# Mutational analysis of a nanobody designed against a PemK/MazF family toxin

An arginine, set beside a lysine in a surface loop, marked the binding site on the target, a type II toxin-antitoxin system PemK/MazF family toxin from Pseudomonadota. All structures, and every gain or loss of binding, were computed rather than measured.

Target sequence: MKRGDLITVAMQGDFGKPRPALVIQADSFDGLPTVSVLPVTGTLTTAPLLRVTVQPDKENGLRKVSQVMIDKVITVKRDKTGEAFGRINANLMTEIERRLALFLGIVR

Starting nanobody: QLQLVESGGGLVQAGGSMRLSCAASGSIRTDGMGWHRQAPGKQRELVAAIEGGETYYDDSVKGRFTISRDNTKNTVYLQMNSLKVEDTAVYYCARGLEDIVYWAYWGQGTQVTVSS

Modelled complex:
């Protein structure tokens, strides 16, 4: 599991329908019993600072246009995560990182 | 639990035709269905998909491949015409549930080999 991977996460109230999420945890922390992620949704909204739109491509494994939810960082137990089904490209990861830093008040 | 079983692969000469079938163990009416392929040394790639009345084709197969579905038989087809050596790959059927943005279920794959 690496930063930039798209994984599935089992969440409360979503029995049998794991939800997609983006790994944002740095790879040096891959030994932790938890993983920090941003949810990914197919429900599109016009919120350009808080939603990053992702078009399906060969590497990310998405089948529909989706959005990464910048303001919804969650930390889940590793045993609630599935295998990576895809990976976000480097250019889009840089944009996601920039927006996340802005949202968290880290300033850049 | 949903299962997908591909059939119809094999050896064919370049310029030939072949039809792949994918039988699902449950209704596929509201789902997205897709055919992917993986050639040796390459990443798996989406070749064709169908959801509702809309279809998608990769540029490398447009005009040669046709995806279709029969909801009464819960079966998806890939008709492949004018086959080229570069179409050689393992072909996988995949299913995405209506509200799920990733391909949740995959078949075992069927080998298609196009000889010159």
């Amino acid at each position: 599991m690496k930063r930039g991977d798209l994984i599935t996460v089992a969440m409360q109230g979503d029995f049998g329908k794991p939800r997609p999420a983006l790994v944002i945890q740095a790879d040096s922390f891959d030994g932790l019993p938890t993983v920090s992620v941003l949810p990914v949704t197919g429900t599109l909204t016009t919120a350009p600072l808080l939603r990053v739109t992702v078009q399906p491509d060969k590497e990310n494994g998405l089948r529909k246009v989706s959005q990464v939810m910048i303001d919804k960082v969650i930390t889940v137990k590793r045993d609630k995560t599935g295998e990576a089904f895809g990976r976000i490209n480097a250019n889009l990861m840089t944009e996601i990182e920039r927006r996340l830093a802005l949202f968290l008040g880290i300033v850049r | 639990q949903l299962q997908l079983v591909e059939s119809g692969g094999g050896l064919v000469q370049a310029g030939g035709s072949m039809r792949l079938s994918c039988a699902a163990s449950g209704s596929i009416r509201t789902d997205g269905m897709g055919w992917h392929r993986q050639a040796p040394g390459k990443q798996r790639e989406l070749v064709a998909a169908i959801e509702g009345g809309e279809t998608y084709y990769d540029d490398s197969v447009k005009g040669r491949f046709t995806i279709s579905r029969d909801n009464t038989k819960n079966t998806v087809y890939l008709q492949m015409n004018s086959l080229k050596v570069e179409d050689t790959a393992v072909y996988y059927c995949a299913r995405g549930l209506e509200d799920i943005v990733y391909w949740a279920y995959w078949g075992q794959g069927t080998q298609v080999t196009v000889s010159s």

Residues were numbered sequentially along each chain, without an antibody numbering scheme. In the starting model, target Arg63 and Lys64 formed hydrogen bonds with the nanobody's CDR3 backbone and salt bridges with Glu51 of CDR2. Nanobody Tyr102 lay against target Thr8, Pro20 and Phe85, and framework Glu45 paired with target Lys58. Each round mutated the best nanobody so far, termed the reference.

## 1. Val101Trp

Val101 of CDR3, which touched target Pro20, Leu62 and Lys64 and shared a backbone hydrogen bond with Arg63, was enlarged to tryptophan. Predicted binding was reduced, and the reference stood. The variant could not be placed reliably, perhaps because this version of the loop accommodated an indole poorly.

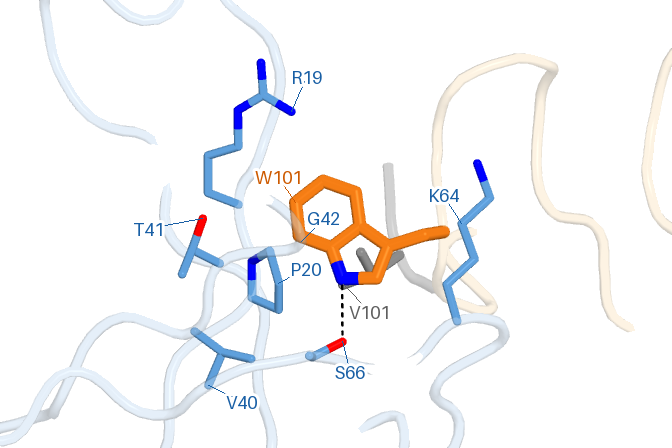
Val101Trp, with the old side chain in gray, the new one in orange, and target residues including Pro20, Val40 and Lys64 in blue. The close-ups each come from a single predicted structure, whose polar contacts are dashed; the text counts only contacts that most of the models share.

## 2. Val101Ile

The same valine, lying against target Pro20, Leu62 and Lys64, became isoleucine. This variant scored below the reference and was dropped. With no dependable model of the complex, the cost of one extra carbon went unexplained.

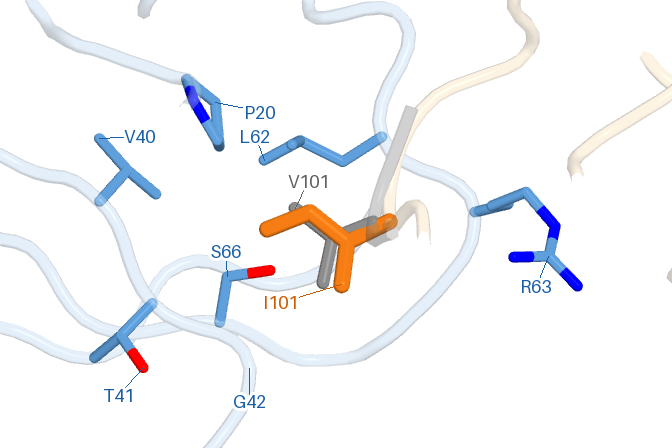
Val101Ile near target Pro20, Leu62 and Arg63.

## 3. Glu98Lys

The charge was reversed at Glu98, a CDR3 residue whose backbone hydrogen-bonded to target Lys64. The variant was predicted to bind more tightly and became the reference. Lys98 made no persistent contact with the target, so the interface offered no direct explanation; an effect on loop conformation was one possibility.

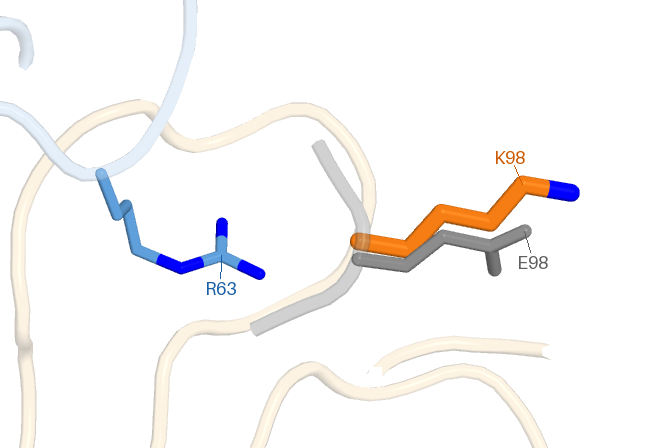
Glu98Lys shown with target Arg63.

## 4. Val101Asp

Aspartate replaced Val101, which now rested on target Pro20 and Leu62 and still bonded to the Arg63 backbone. By the model, this design was far less likely to bind, and valine stayed. No clear binding mode emerged. Stripping water from a carboxylate beside nonpolar residues was probably costly.

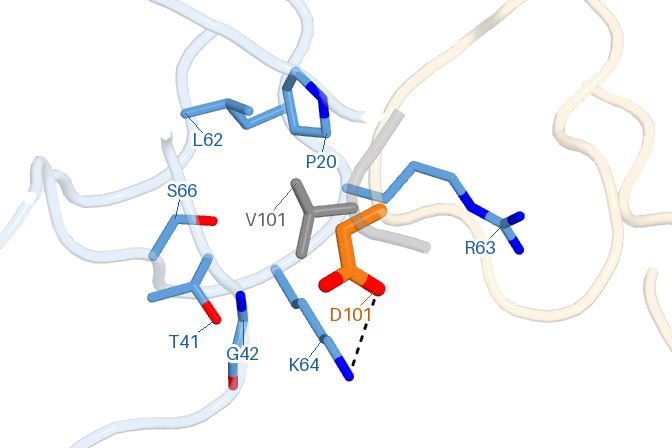
Val101Asp among target Pro20, Leu62, Arg63 and Lys64.

## 5. Ile100Asp, Val101Trp and Trp103Tyr

Three CDR3 residues changed together. Ile100 had bonded to target Arg63 through its backbone, Val101 had touched target Pro20 and Leu62, and Trp103 had leaned on target Arg63. Predicted binding improved, and all three mutations were carried forward.

Asp100 kept the backbone bond and added a salt bridge to target Lys17. Trp101 spread across target Pro20, Thr41, Gly42 and Lys64, hydrogen-bonding to the backbones of Val40, Arg63 and Lys64. Tyr103 lay against target Gly61 and Arg63 and made a backbone bond with Gly61. In the framework, Gln43 reached target Glu59 and Arg87, and Leu46 bonded to the backbone of target Lys58. Nanobody Glu51 lost its bridge to target Lys64, and Tyr102 left target Thr8.

No single mutation could be credited. Since Val101Trp alone had scored lower in round 1, its effect apparently depended on its neighbours, possibly including Lys98.

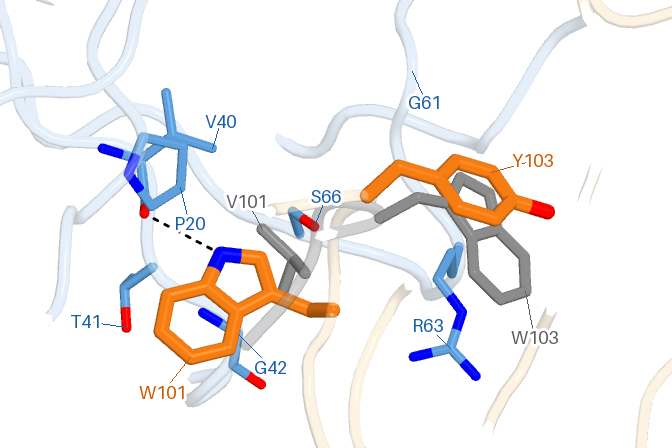
Val101Trp and Trp103Tyr with target Pro20, Val40, Gly61 and Arg63.

## 6. Trp101Asp

Trp101, covering target Pro20, Thr41, Gly42 and Lys64, was exchanged for aspartate. The mutation was predicted to be very harmful and was discarded. The nanobody's position became uncertain, consistent with round 4 in suggesting that this patch disfavored a negative charge.

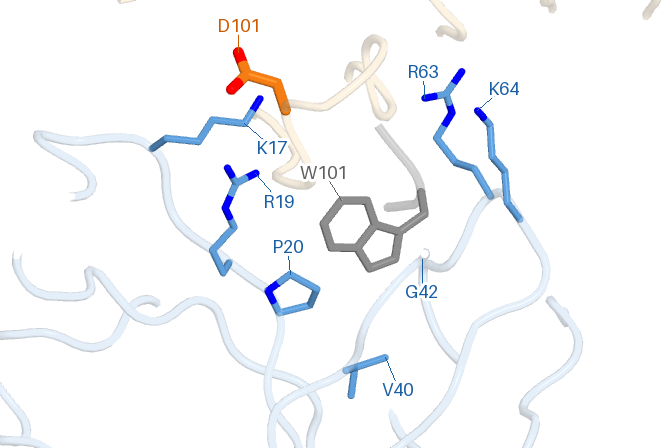
Trp101Asp laid onto the reference pose, near target Pro20, Val40 and Lys64.

## 7. Tyr103Asp

Aspartate took the place of Tyr103, which contacted target Gly61 and Arg63. The variant scored far below the reference, which was retained. No trustworthy complex was obtained. The arginine may have been better served by a broad aromatic face than by an opposite charge at this position.

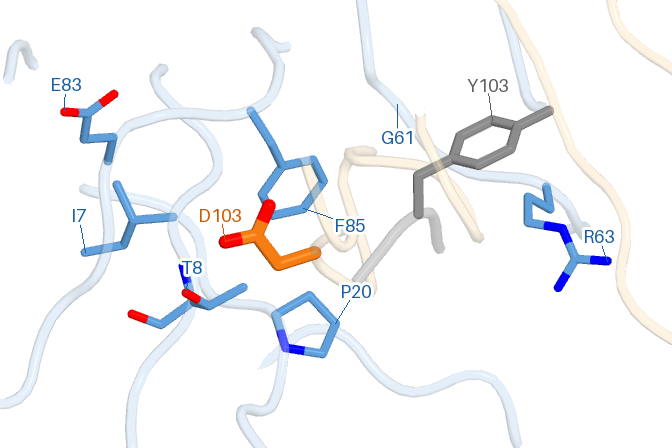
Tyr103Asp superimposed on the reference pose, with target Gly61, Arg63 and Phe85.

## 8. Asp99Trp, Asp100Asn and Trp101Asn

This round altered Asp99, which only grazed target Lys64; Asp100, the partner of target Lys17; and Trp101, on the patch around target Pro20. Predicted binding was essentially unchanged, and the reference was kept.

Trp99 rested on target Lys17, while Asn100 kept its backbone bond but lacked the salt bridge. Asn101 touched target Gly42 and Lys64, retained the Arg63 backbone bond and hydrogen-bonded to Ser66. Nanobody Lys98 gained a backbone bond to target Lys64, and Tyr102 reached target Thr8 and Leu62. These additions may have offset the loss of the indole and the ion pair.

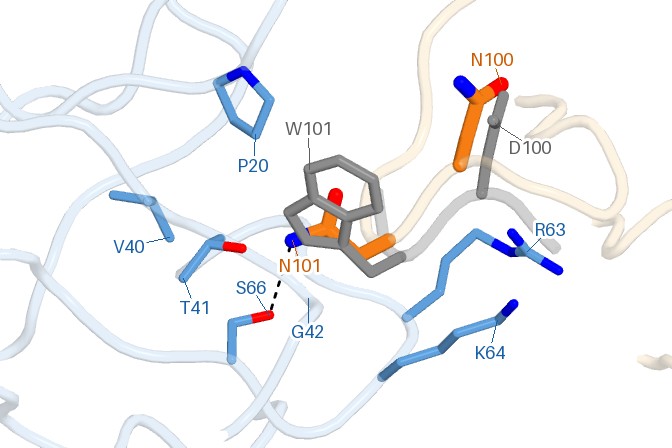
Trp101Asn and Asp100Asn beside target Gly42, Arg63, Lys64 and Ser66.

## 9. Asp100Ile, Trp101His and Tyr103Trp

Asp100 and Tyr103, which contacted target Lys17, Gly61 and Arg63, reverted to their starting identities, and histidine replaced Trp101 beside target Val40. The design was predicted to bind much more weakly and was set aside.

His101 covered much the same surface as tryptophan, and Trp103 preserved the tyrosine's contacts. Nanobody Tyr102 again reached target Thr8 and Leu62. However, the bridge to target Lys17 and the hydrogen bonds to Val40 and Lys64 disappeared. Those losses plausibly mattered more here than in round 8, where new polar contacts had formed.

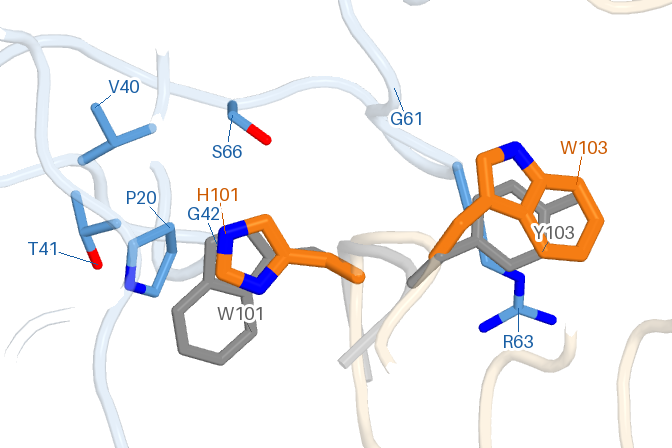
Trp101His and Tyr103Trp with target Pro20, Val40, Gly61 and Arg63.

## 10. Leu97Asn

Leu97 of CDR3, linked to target Arg63 through its backbone, became asparagine. The mutation was predicted to be helpful and entered the reference.

Asn97 made the same bond, but contacts shifted elsewhere. Framework Arg44 formed a salt bridge with target Glu83 and settled against Phe85, and the nanobody's Lys98 backbone bonded to target Lys64. Nanobody Gln43 left target Glu59, while Trp101 and Tyr103 lost their backbone bonds to target Lys64 and Gly61, respectively. The benefit thus seemed indirect, perhaps arising from a small change in how the nanobody sat.

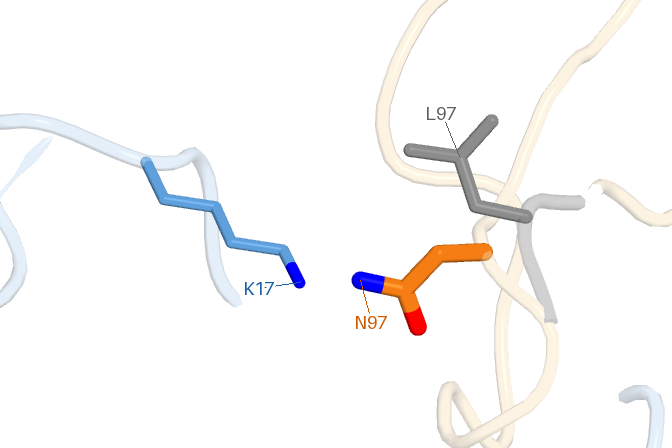
Leu97Asn shown with target Lys17.

## 11. Trp101Asp

In the Asn97 background, aspartate again replaced Trp101, which now contacted target Pro20, Val40, Thr41, Gly42 and Lys64. Predicted binding was sharply reduced, so tryptophan remained. The complex was poorly defined, suggesting that the added framework contacts could not compensate for a carboxylate here.

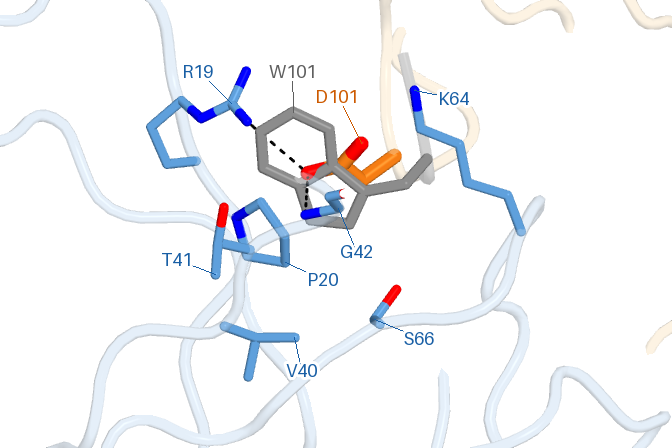
Trp101Asp among target Pro20, Val40, Thr41 and Gly42.

## 12. Asp100Trp

Asp100, which paired with target Lys17 and made a backbone bond to Arg63, was mutated to tryptophan. The model rated the variant far less likely to bind, and it was not kept. It had no reliable placement. Because asparagine had been tolerated within round 8, the indole's bulk probably mattered beyond the lost charge.

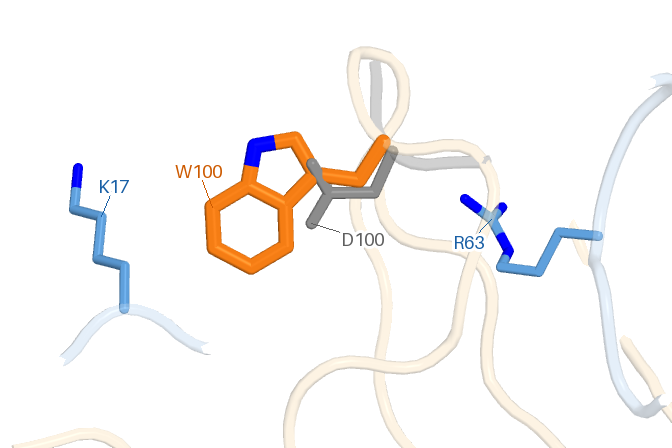
Asp100Trp near target Lys17 and Arg63.

## 13. Asp100Gly

Glycine removed the Asp100 side chain that reached target Lys17. The variant was predicted to bind more weakly, and aspartate was retained.

The backbone bond to target Arg63 survived without the salt bridge. Nanobody Arg44 lost target Glu83 and Phe85, and Asn97 lost its bond to target Arg63. New contacts from nanobody Gln43, Asp99 and Trp101 to target Glu59, Lys64 and Ser66, respectively, apparently did not make up the difference. Glycine may also have loosened the loop.

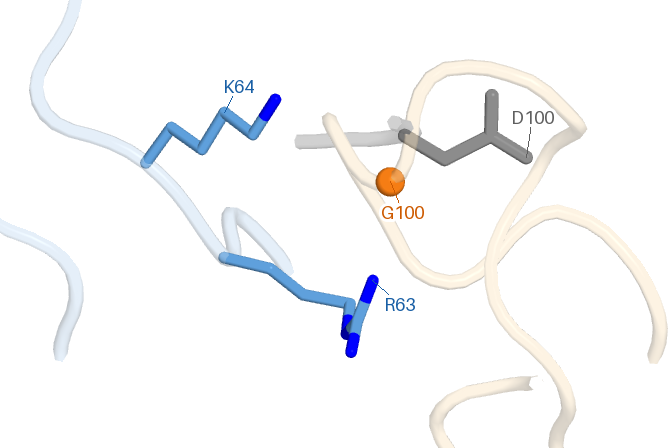
Asp100Gly with target Arg63 and Lys64, the reference nanobody laid onto the variant's pose.

## 14. Tyr102Asn

Tyr102 of CDR3 lay along target Pro18, Arg19 and Pro20 and hydrogen-bonded to the Pro18 backbone. Replacing it with asparagine was predicted to be strongly harmful, and the reference stood. No convincing complex formed. A short amide presumably could not cover the prolines as the ring had.

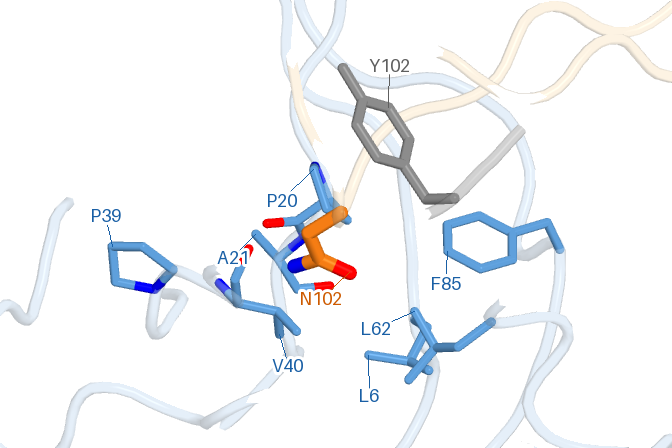
Tyr102Asn overlaid on the reference pose, with target Pro20, Leu62 and Phe85.

## 15. Asn97Gly, Trp101Asp and Tyr103Trp

Asn97 and Tyr103, both in contact with target Arg63, were changed along with Trp101, which covered target Pro20 and Val40. The combination scored far below the reference and was rejected. Its binding mode was unresolved. Trp101Asp alone had produced a large drop in round 11, so little could be inferred about the other mutations.

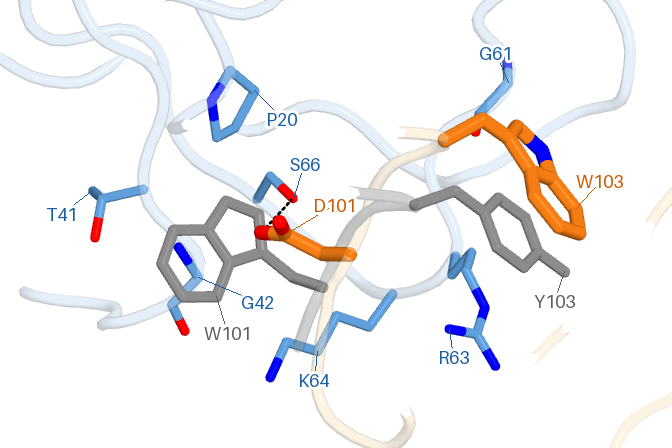
Trp101Asp and Tyr103Trp near target Pro20, Gly61 and Arg63.

## 16. Gly96Trp

Tryptophan was introduced at Gly96, a CDR3 residue that only brushed target Arg63. Predicted binding was greatly reduced, and glycine stayed. The model gave no firm orientation. The position may have lacked room for an indole, or needed a backbone shape that glycine adopts easily.

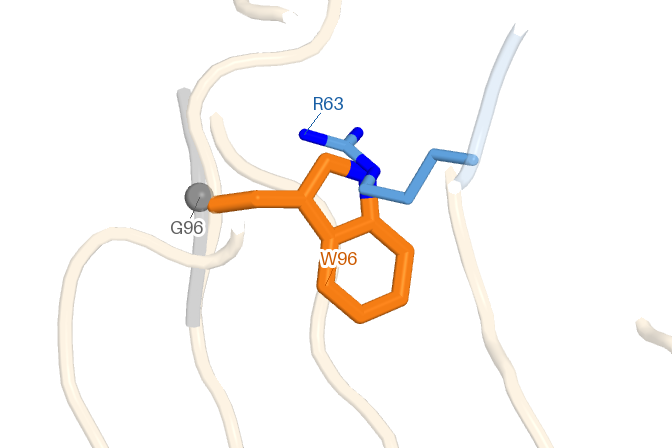
Gly96Trp placed on the reference pose, beside target Arg63.

## 17. Glu51Asp, Lys98Arg and Tyr102Trp

Three conservative mutations were combined. Glu51 of CDR2 had paired with target Arg63, the Lys98 backbone had bonded to target Lys64, and Tyr102 had lain along target Pro18 to Pro20. The variant was much less likely to bind, by the model, and was not adopted.

Asp51 and Arg98 preserved their predecessors' interactions. Trp102 touched target Lys17, Arg19, Pro20 and Phe85 but lacked the hydrogen bond to Pro18. Nanobody Tyr105 also left target Pro18, and Arg44 left target Phe85. Loss of the tyrosine hydroxyl was a plausible cause, although it was not isolated.

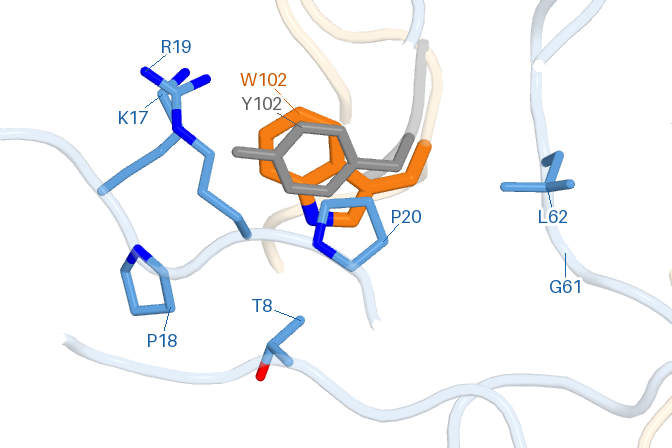
Tyr102Trp with target Lys17, Pro18, Arg19 and Pro20.

## 18. Tyr103Pro

Proline replaced Tyr103, which rested against target Arg63. Much weaker binding was predicted, leaving the reference in place. The variant's contacts could not be assigned. As with aspartate in round 7, the aromatic face was gone, and proline may additionally have distorted the backbone.

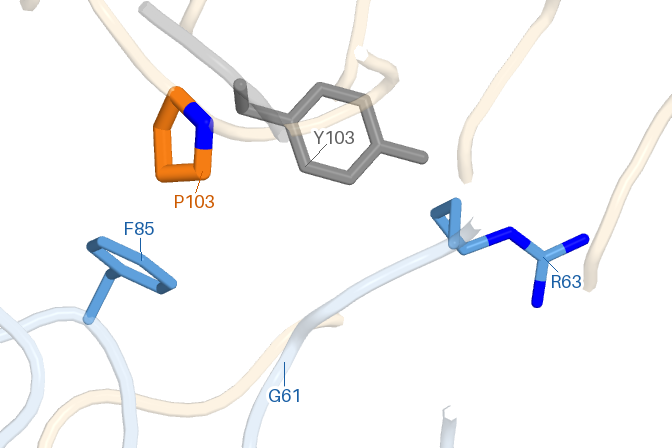
Tyr103Pro near target Gly61, Arg63 and Phe85.

## 19. Asn97Ala, Trp101Asp and Tyr103Trp

Alanine replaced Asn97, whose backbone bonded to target Arg63, while Trp101 and Tyr103, lying on target Pro20 and Arg63 respectively, changed as in round 15. The set was predicted to be very harmful and was discarded. Again the complex was ill defined, with Asp101 the likeliest cause.

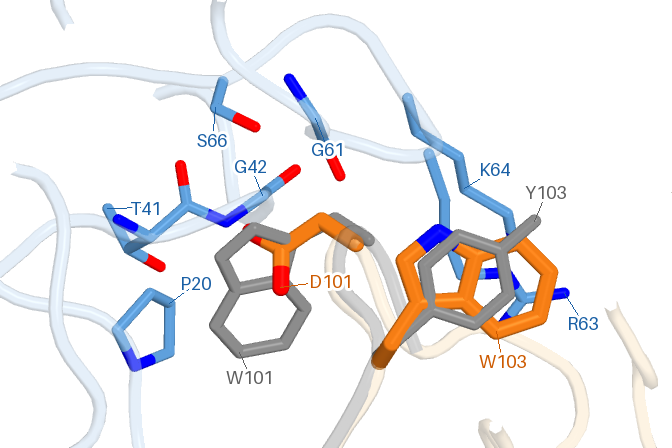
Trp101Asp and Tyr103Trp with target Pro20, Gly42, Gly61 and Arg63.

## Final design and preferences of the site

The best design was the reference from round 10, which carried Leu97Asn, Glu98Lys, Ile100Asp, Val101Trp and Trp103Tyr. It scored far above the starting nanobody, and its interface was modelled with confidence.

Final nanobody: QLQLVESGGGLVQAGGSMRLSCAASGSIRTDGMGWHRQAPGKQRELVAAIEGGETYYDDSVKGRFTISRDNTKNTVYLQMNSLKVEDTAVYYCARGNKDDWYYAYWGQGTQVTVSS

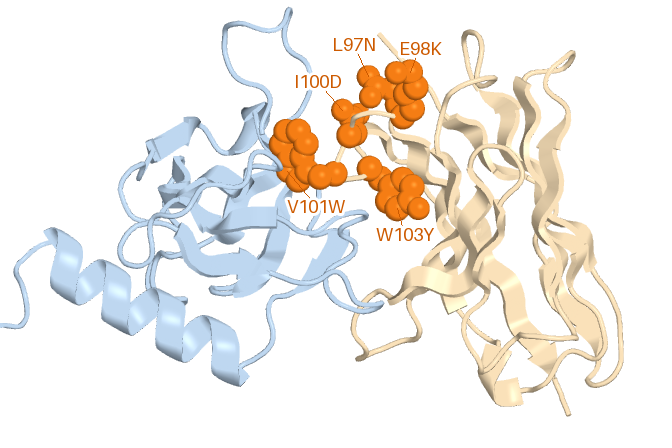
The final complex, with the target in pale blue, the nanobody in pale orange and the side chains that differ from the start as orange spheres.

The predictions favored a CDR3 whose backbone hydrogen-bonded to target Arg63 and Lys64, with nanobody positions 100 to 103 supplying the main side-chain contacts. The preferred arrangement had aspartate at 100 facing target Lys17, tryptophan at 101 over target Pro20 and Val40 to Gly42, tyrosine at 102 bonded to target Pro18, and an aromatic ring at 103 against target Arg63. Position 101 depended on context: tryptophan was favored only alongside other loop changes, and asparagine was tolerated in one combination. Nanobody Asn97 and Lys98 appeared to help indirectly. Around this core, nanobody Glu51 paired with target Arg63, Glu45 and Asp58 with target Lys58, and Arg44 with target Glu83, although none was tested alone.

The predictions disfavored aspartate at nanobody positions 101 and 103 despite the basic residues nearby, tryptophan at 96 or 100, glycine at 100, and removal of the ring at 102 or 103. On this positively charged site, they favored acidic side chains that could reach a specific partner, and uncharged ones over the prolines and the adjoining patch.